# Side-chain substitutions in a nanobody designed against a siphovirus Gp157 family protein

The site on this siphovirus Gp157 family protein posed a problem of mixed chemistry. Its largely helical surface interspersed methionine, alanine and valine with amides and carboxylates, so a binder had to cover nonpolar patches without leaving polar groups buried and unpaired. All structures and outcomes described here were computational predictions, untested by experiment.

Target sequence: MNHKLMLYQSAANVTDALEAAANGYFENDKEAADTIAAVQGQFEVDSQSVIAWLLNREAMAESAESRIKQAAENLKREKALHDSIRHAISEAMQRTGIQKIESSDGLFKASFRKSTAVAVFDEAQIPAEFMREKISYTPDKTAIKKAIESGREVAGAKLETRQNLQIK

Starting nanobody (VHH): QVQLQESGGGLVQPGGSLRLSCAASGDISSAFFLGWYRQSPGKQRELVATINSFGSTNHVYSVKGRFTISRENAKNAWYLQMNSLKPEDTGVYYCHALYRGRGTSWGQGTQVTVSS

The two are predicted to dock like this:
């Protein structure tokens, strides 16, 4: 089913019924009014079908989102456990002085490797030469709205009235 | 212009059933409105039921649950199944079709009489 096509054609039927009345295709005003009302009622039924389908898809998407959230939480727990065990292994090896552990079957080994890294202990003292800038500009719509409502012209912006469809 | 022919009218007792048929001489798949109207004695012709190309129907309140409109595009026909008929359903029943950009067609009518 092409729900968008069904909706547009059902709406066009209302327009065509109004045109039929304007063109005198009915014997009297009662026939015209009855027909227009019936076609409007059919558009309402067709629209309900489309909305029901949309709400069902929304519910399916919400269910999928919930499952993804649960999987992400499980992954976070597994990573935390992994890190905890790695930390415990490192501590135990350091305390015992053991630098390398190899499996008897040769499938894995654990060992220490030296590296040099920068430790930042006071970011505020780091000279500007070593600081990266991230700059982003977005319109302040709240401020723009207030300015226009007070009578000011704001180049590139305007207030407009919108019809906001609500489906609950 | 598509010609419409009603059939299936007649005399029936209260509580009985009739099935009206409207046969079209041409393709009805492009009609955005297929309908049944009736004219009771001394009254204006009124809509009874309609069906669109998606199968969406509309029935006037007085016939809801008793009458059912349906369509068969392959036979260029649509139907009105009338159950639990009442004396107030008596009248001449007309079929009607509206086409985009092609105007309208009416049948000649078929008499339905519900009398004890």
């Amino acid at each position: 089913m092409n729900h968008k096509l069904m909706l547009y054609q059902s709406a066009a039927n209302v327009t065509d019924a109004l045109e039929a009345a304007a063109n005198g295709y009915f014997e009297n005003d009662k026939e015209a009014a009855d027909t227009i009302a019936a076609v409007q009622g059919q558009f309402e039924v067709d629209s309900q079908s489309v909305i029901a389908w949309l709400l069902n898809r929304e519910a399916m998407a919400e269910s999928a989102e919930s499952r993804i959230k649960q999987a992400a939480e499980n992954l976070k727990r597994e990573k935390a456990l992994h890190d905890s065990i790695r930390h415990a292994i490192s501590e135990a090896m350091q305390r015992t002085g053991i630098q390398k552990i190899e499996s008897s079957d040769g499938l894995f080994k654990a060992s220490f490797r030296k590296s040099t890294a920068v430790a930042v202990f006071d970011e505020a003292q780091i000279p500007a030469e070593f600081m990266r800038e991230k700059i982003s500009y977005t319109p302040d719509k709240t401020a723009i709205k207030k300015a226009i409502e007070s009578g000011r012209e704001v180049a590139g912006a305007k207030l407009e009235t919108r019809q906001n469809l609500q489906i609950k | 212009q598509v010609q419409l022919q009603e059939s299936g009218g007649g005399l029936v007792q209260p509580g009985g059933s009739l099935r009206l048929s409207c046969a079209a001489s041409g393709d009805i798949s492009s009609a955005f409105f297929l309908g049944w109207y009736r004219q009771s004695p001394g009254k204006q012709r009124e809509l009874v039921a309609t069906i669109n190309s998606f199968g969406s129907t509309n029935h006037v309140y007085s016939v809801k649950g008793r009458f059912t409109i349906s369509r068969e595009n392959a036979k260029n026909a649509w139907y009105l199944q009338m159950n639990s008929l009442k004396p107030e359903d008596t009248g001449v029943y007309y079929c009607h079709a509206l086409y985009r950009g092609r105007g309208t067609s009416w049948g000649q009518g078929t008499q339905v009489t519900v009398s004890s």

Numbering is sequential along each chain rather than by an antibody scheme, and residues belong to the binder unless marked as the target's. Each round was made from the best design so far, termed the baseline, and compared with it.

Initially, CDR1 lay across the middle of the site, while CDR2 reached target M6, Q9, Q42 and D46. CDR3 met target N13, D16, Y25 and F26, and the framework engaged the stretch from target E27 to T35.

## Round 1: S56L/G103I

For S56L/G103I, the predicted result was a large loss of binding relative to the baseline. S56 in CDR2 had contacted target Q42 and donated or accepted a hydrogen bond at target D46, while G103 in CDR3 had grazed target Y25. The variant could not be placed reliably. Removal of the hydroxyl or added bulk at the flexible glycine may have been responsible.

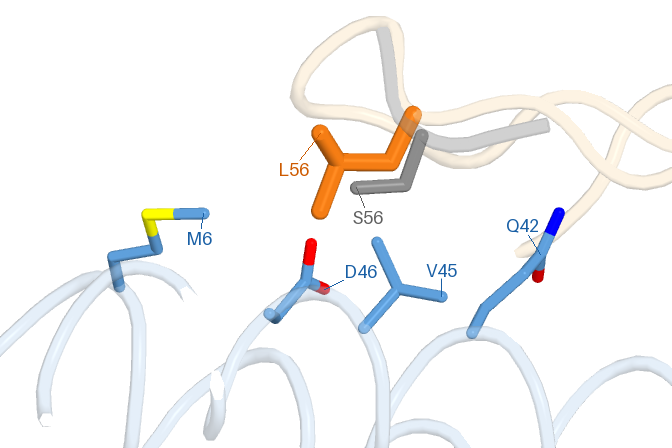
S56L overlaid on the baseline pose near target M6, Q42, V45 and D46, with the old side chain gray, the new one orange and target residues blue. The close-ups each come from a single predicted structure, whose polar contacts are dashed; the description keeps to bonds found in a majority of the models.

## Round 2: F33W/N58M

F33W/N58M was classified as strongly affinity-reducing in the prediction. F33 in CDR1 had rested on target T35 and V39, and N58 in CDR2 on target A38. No dependable binding mode emerged. Both replacements were larger and may have crowded this face of the target helix.

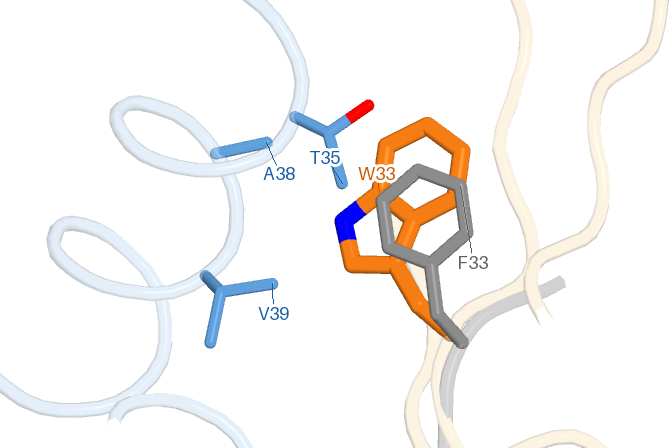
F33W with target T35, A38 and V39.

## Round 3: F54Y/R102F/T104I

The modelled grip of F54Y/R102F/T104I neither tightened nor loosened appreciably, and the baseline was kept. In CDR2, Y54 preserved the ring's packing on target M6 and Q9 and added a hydrogen bond to the latter. In CDR3, F102 reached target E19, A20 and Y25, where arginine had made no lasting contact, and I104 lay against target Y25 as threonine had. These gains may have been offset as F32 left target A17 and H96 left target F26.

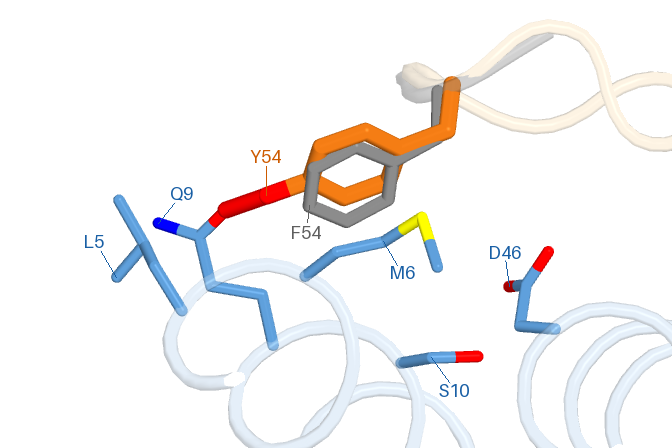
F54Y with target L5, M6, Q9, S10 and D46.

## Round 4: F33R/N52G/T57L

F33R/N52G/T57L was predicted to perform far worse than the baseline, and its placement was uncertain. Arginine introduced a charge where F33 had covered target T35 and V39. Glycine removed the CDR2 amide that had lain against target Q42 and hydrogen-bonded to target D46. Either change seemed more consequential than replacing T57, which had only brushed target Q42.

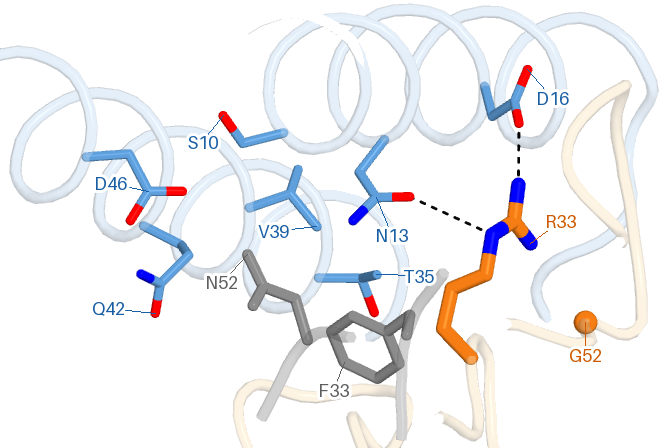
F33R and N52G with target S10, N13, D16, T35, V39, Q42 and D46.

## Round 5: F54Y/S56I/R102F

F54Y/S56I/R102F seemed to help predicted binding and became the baseline. Y54 packed against target M1 and M6 and hydrogen-bonded to target Q9. I56 gave up the serine's bond to target D46, kept the backbone bond to target Q42 and covered target M1, M6 and V45. Like the arginine before it, F102 formed no persistent contact.

The binder also shifted, moving F33 from target T35 toward A38 and breaking the salt bridge between framework R45 and target E31. Comparison with round 3 pointed to nonpolar burial by I56 as a likely benefit, although the two variants also differed at position 104.

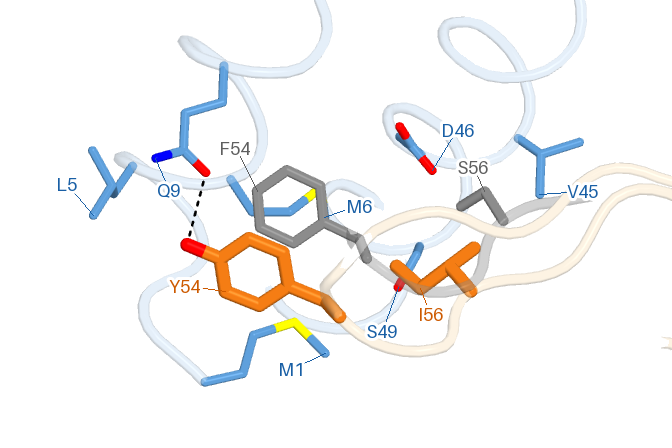
S56I and F54Y with target M1, L5, M6, Q9, V45, D46 and S49.

## Round 6: Y54K/I56M/L98I

When Y54K/I56M/L98I was modelled, binding fell far below the baseline and no credible arrangement was found. Y54 and I56 had jointly covered target M1 and M6, and L98 in CDR3 had touched target T35. Exchanging a ring and a branched side chain for flexible ones, one of them charged, may have loosened the cluster around the target methionines.

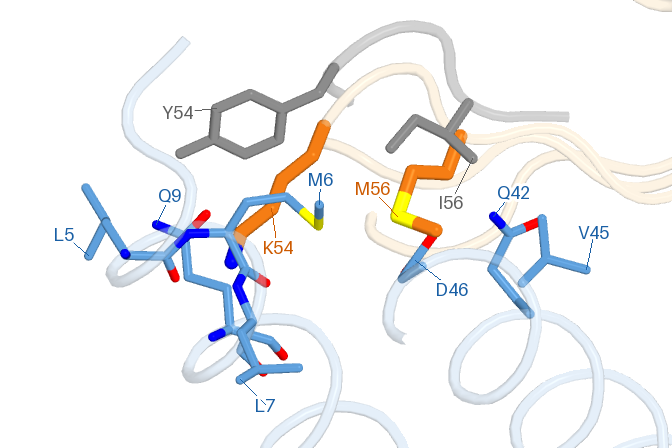
I56M and Y54K overlaid on the baseline pose near target L5, M6, L7, Q9, Q42, V45 and D46.

## Round 7: Y54S/Y99F/T104L

The prediction classed Y54S/Y99F/T104L as strongly affinity-reducing, with no well-defined complex. Serine retained a hydroxyl but was probably too short to replace Y54 against target M1, M6 and Q9. In CDR3, Y99 had made no stable contact and T104 had rested on target F26; their contributions could not be separated out.

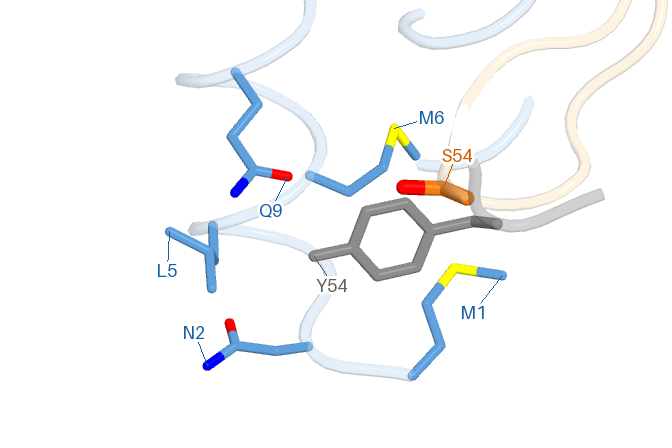
Y54S overlaid on the baseline pose near target M1, N2, L5, M6 and Q9.

## Round 8: F33I/L98I

The predicted grip of F33I/L98I tightened, and both substitutions were carried into the baseline. I33 retained the phenylalanine's contacts with target A38 and V39 and extended to target Q42, while I98 stayed on target T35. F32 gained target V39 but lost its backbone bond to target N13. In the framework, Y37 engaged target D34 and Q44 released target K30. The smaller side chain at position 33 may have let the helix settle closer, though neither substitution was tested alone.

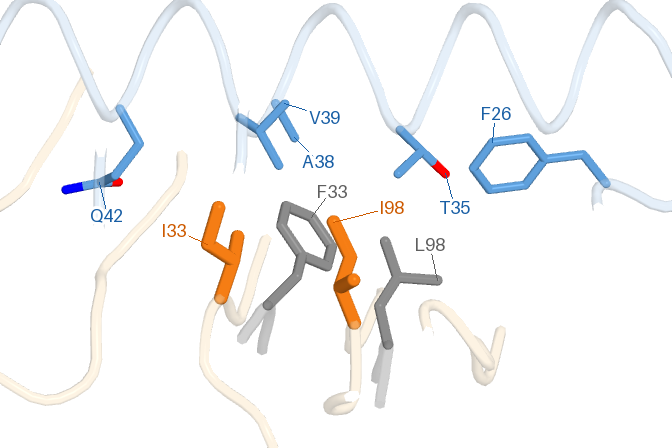
F33I and L98I with target F26, T35, A38, V39 and Q42.

## Round 9: Y54N/I56S

In the model, Y54N/I56S performed far worse than the baseline and could not be positioned with confidence. Y54 had covered target M1 and M6, and I56 now spanned target M6, V45 and D46. Small polar replacements presumably left the methionines and valine poorly covered.

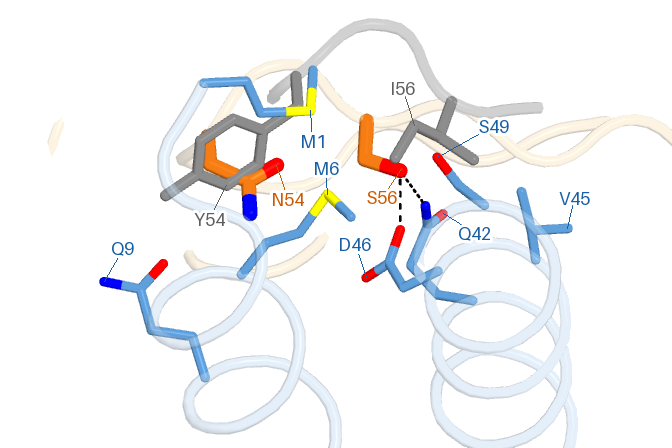
I56S and Y54N with target M1, M6, Q9, Q42, V45, D46 and S49.

## Round 10: F32Y/T50Y/N52Q

F32Y/T50Y/N52Q appeared to hurt predicted binding severely, leaving the pose unresolved. F32 in CDR1 had lain against target N13 and V39. In CDR2, T50 had touched target A38 and hydrogen-bonded to target Q42, and N52 had bonded to target D46. Every replacement was longer, which may have caused crowding or misaligned the polar groups.

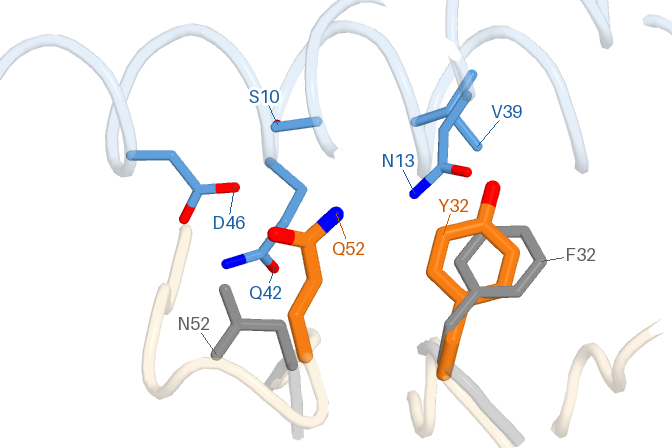
F32Y and N52Q overlaid on the baseline pose near target S10, N13, V39, Q42 and D46.

## Round 11: I51P/I56L/F102Y

For I51P/I56L/F102Y, the computed result was a large loss of binding, without a trustworthy pose. In this baseline F102 nestled among target N13, D16, A17, F26 and T35, where an added hydroxyl may not have fitted. I51 had scarcely reached target Q42, but proline could have distorted the start of CDR2. Leucine also changed the branching of the side chain against target M6 and V45.

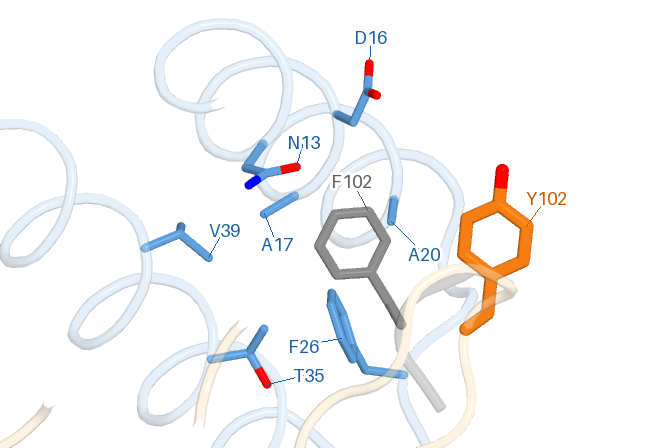
F102Y overlaid on the baseline pose near target N13, D16, A17, A20, F26, T35 and V39.

## Round 12: Y54G/I56S

Y54G/I56S was predicted to be strongly affinity-reducing, and its binding mode remained undetermined. The pair removed the ring that had met target M1, M6 and Q9, along with the hydrocarbon on target V45. As in round 9, the loss was consistent with a need for nonpolar bulk here.

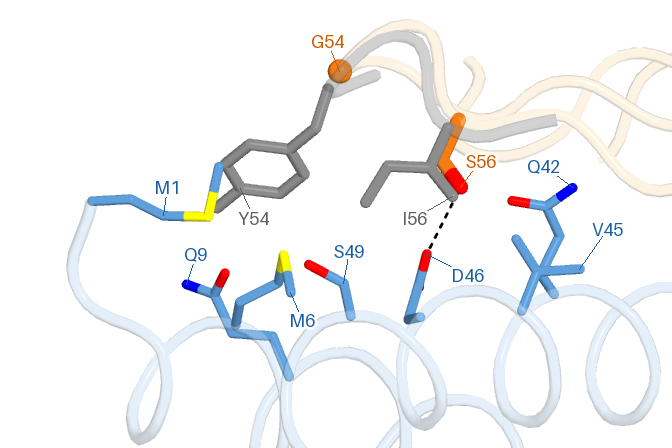
I56S and Y54G with target M1, M6, Q9, Q42, V45, D46 and S49.

## Round 13: I33F/T104S

The computed grip of I33F/T104S loosened greatly, and no reliable complex formed. I33 had fitted against target A38, V39 and Q42, whereas T104 had only skimmed target E31 and T35. The restored ring may have suited this arrangement poorly. Earlier baselines had accommodated F33, however, so an effect of S104 on CDR3 remained possible.

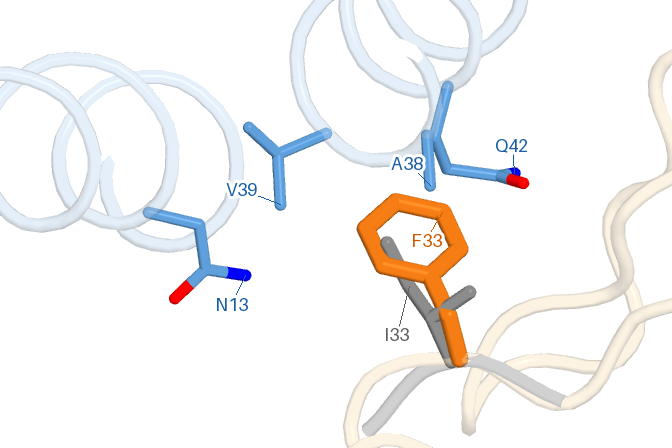
I33F overlaid on the baseline pose near target N13, A38, V39 and Q42.

## Round 14: Y54K/T104L

Y54K/T104L was predicted to perform worse than the baseline. K54 held none of the tyrosine's contacts with target M1, M6 and Q9, while L104 packed against target F26 and E31, more than threonine had managed. F32 lost target V39, I56 lost target D46 and F102 lost target N13. The added CDR3 packing apparently did not compensate.

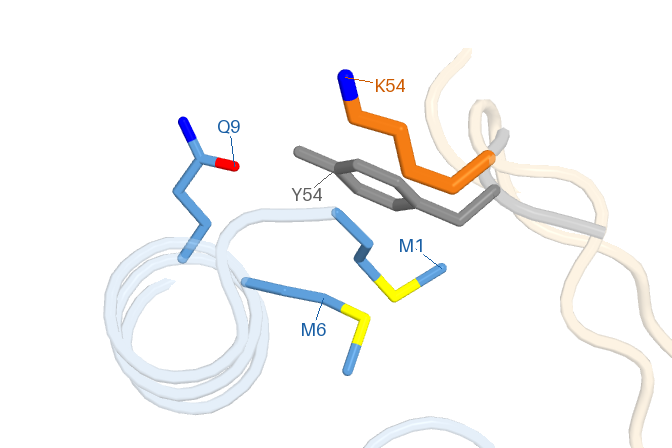
Y54K with target M1, M6 and Q9.

## Round 15: N52T/Y54W

N52T/Y54W seemed to hurt modelled binding greatly and gave no convincing placement. Threonine may have been too short to reproduce the bond from N52 to target D46. Tryptophan kept an aromatic surface for target M1 and M6 but was bulkier and lacked the hydroxyl suited to target Q9.

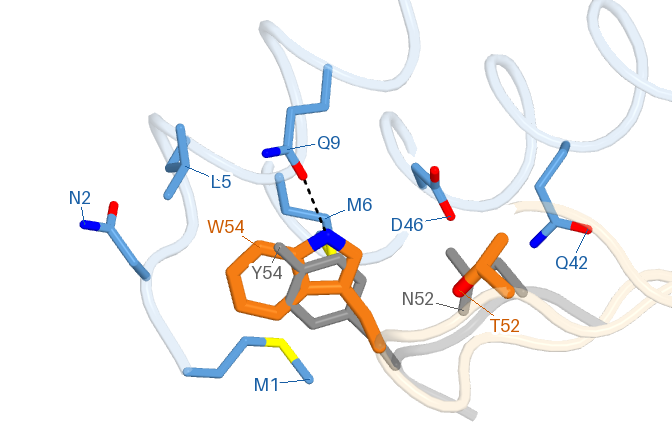
Y54W and N52T with target M1, N2, L5, M6, Q9, Q42 and D46.

## Round 16: F32V/Y54R/I56V

Binding of F32V/Y54R/I56V was predicted to fall far short of the baseline. V32 lost target V39 and hardly reached target N13. R54 kept target M6 and a hydrogen bond to target Q9 but lost target M1. V56 retained target V45 and the backbone bond to target Q42 but no longer covered target M6 or D46, and N52 lost its bond to that aspartate. Thinner packing across both loops was the likely cost.

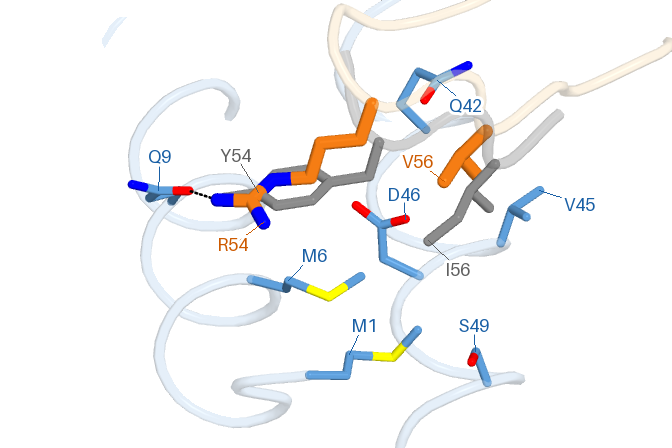
I56V and Y54R with target M1, M6, Q9, Q42, V45, D46 and S49.

## Round 17: Y54R/N58S

The model classed Y54R/N58S as strongly affinity-reducing. R54 abandoned the tyrosine's partners to form a salt bridge with target D46. N58 had lain on target G41 and V45; serine kept the valine contact and hydrogen-bonded to the glycine backbone. N52 switched its hydrogen bond from target D46 to Q42, and I56 lost target M6 and D46. The new polar interactions apparently could not replace coverage of the methionines.

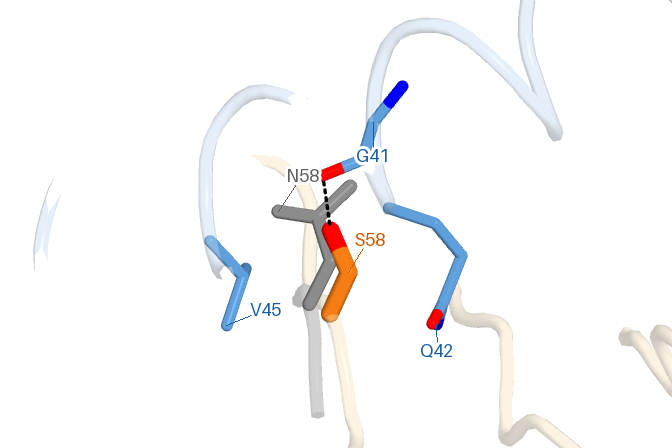
N58S with target G41, Q42 and V45.

## Round 18: I56S/H96T

The predicted grip of I56S/H96T loosened sharply, with no secure pose. H96 in CDR3 had made no consistent target contact, so lost packing of I56 on target M6, V45 and D46 was the simpler explanation. A structural role for the histidine could not be excluded.

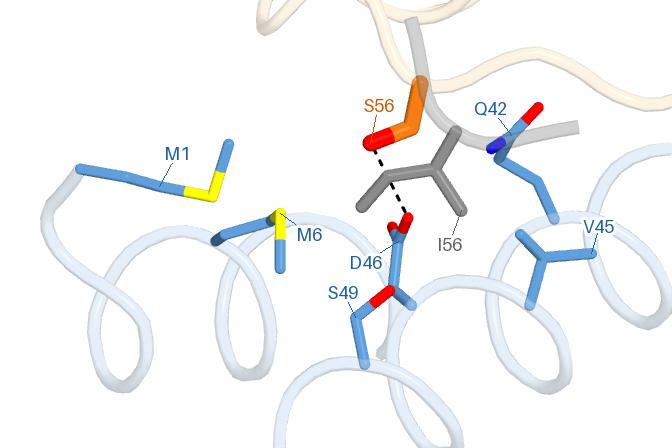
I56S with target M1, M6, Q42, V45, D46 and S49.

## The resulting design and the target's preferences

The best design came from round 8 and carried F33I/F54Y/S56I/L98I/R102F. It was predicted to bind far better than the starting nanobody, although its interface was modelled with only moderate confidence.

Final sequence: QVQLQESGGGLVQPGGSLRLSCAASGDISSAFILGWYRQSPGKQRELVATINSYGITNHVYSVKGRFTISRENAKNAWYLQMNSLKPEDTGVYYCHAIYRGFGTSWGQGTQVTVSS

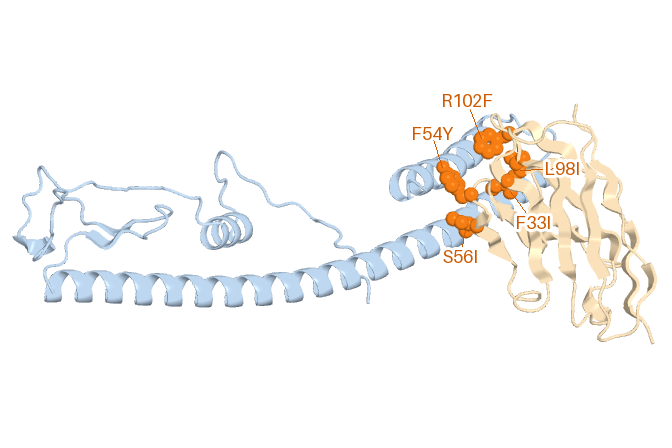
The whole final complex, with the target pale blue, the binder pale orange and side chains differing from the start as orange spheres.

Because substitutions were always made in groups, preferences at single positions were inferences. In CDR2, the predictions favored tyrosine at 54, covering target M1 and M6 while hydrogen-bonding to target Q9, beside isoleucine at 56 on target M6 and V45. The short polar T50 and N52 paired with target Q42 and D46, and N58 lay on target G41 and V45.

Elsewhere, the favored design placed compact isoleucines at 33 and 98 against the target helix from T35 to Q42, and phenylalanines at 32 and 102 around target N13. Framework Y37, R45 and W106 engaged the acidic target D34 and E31.

The predictions disfavored variants with small or charged residues at 54, tryptophan there, or any tested replacement of I56. Variants that enlarged positions 33 or 50 or altered N52 also fared poorly. Overall, they favored closely fitted nonpolar side chains with the neighboring hydrogen bonds preserved, rather than extra bulk or a new salt bridge gained at the expense of packing.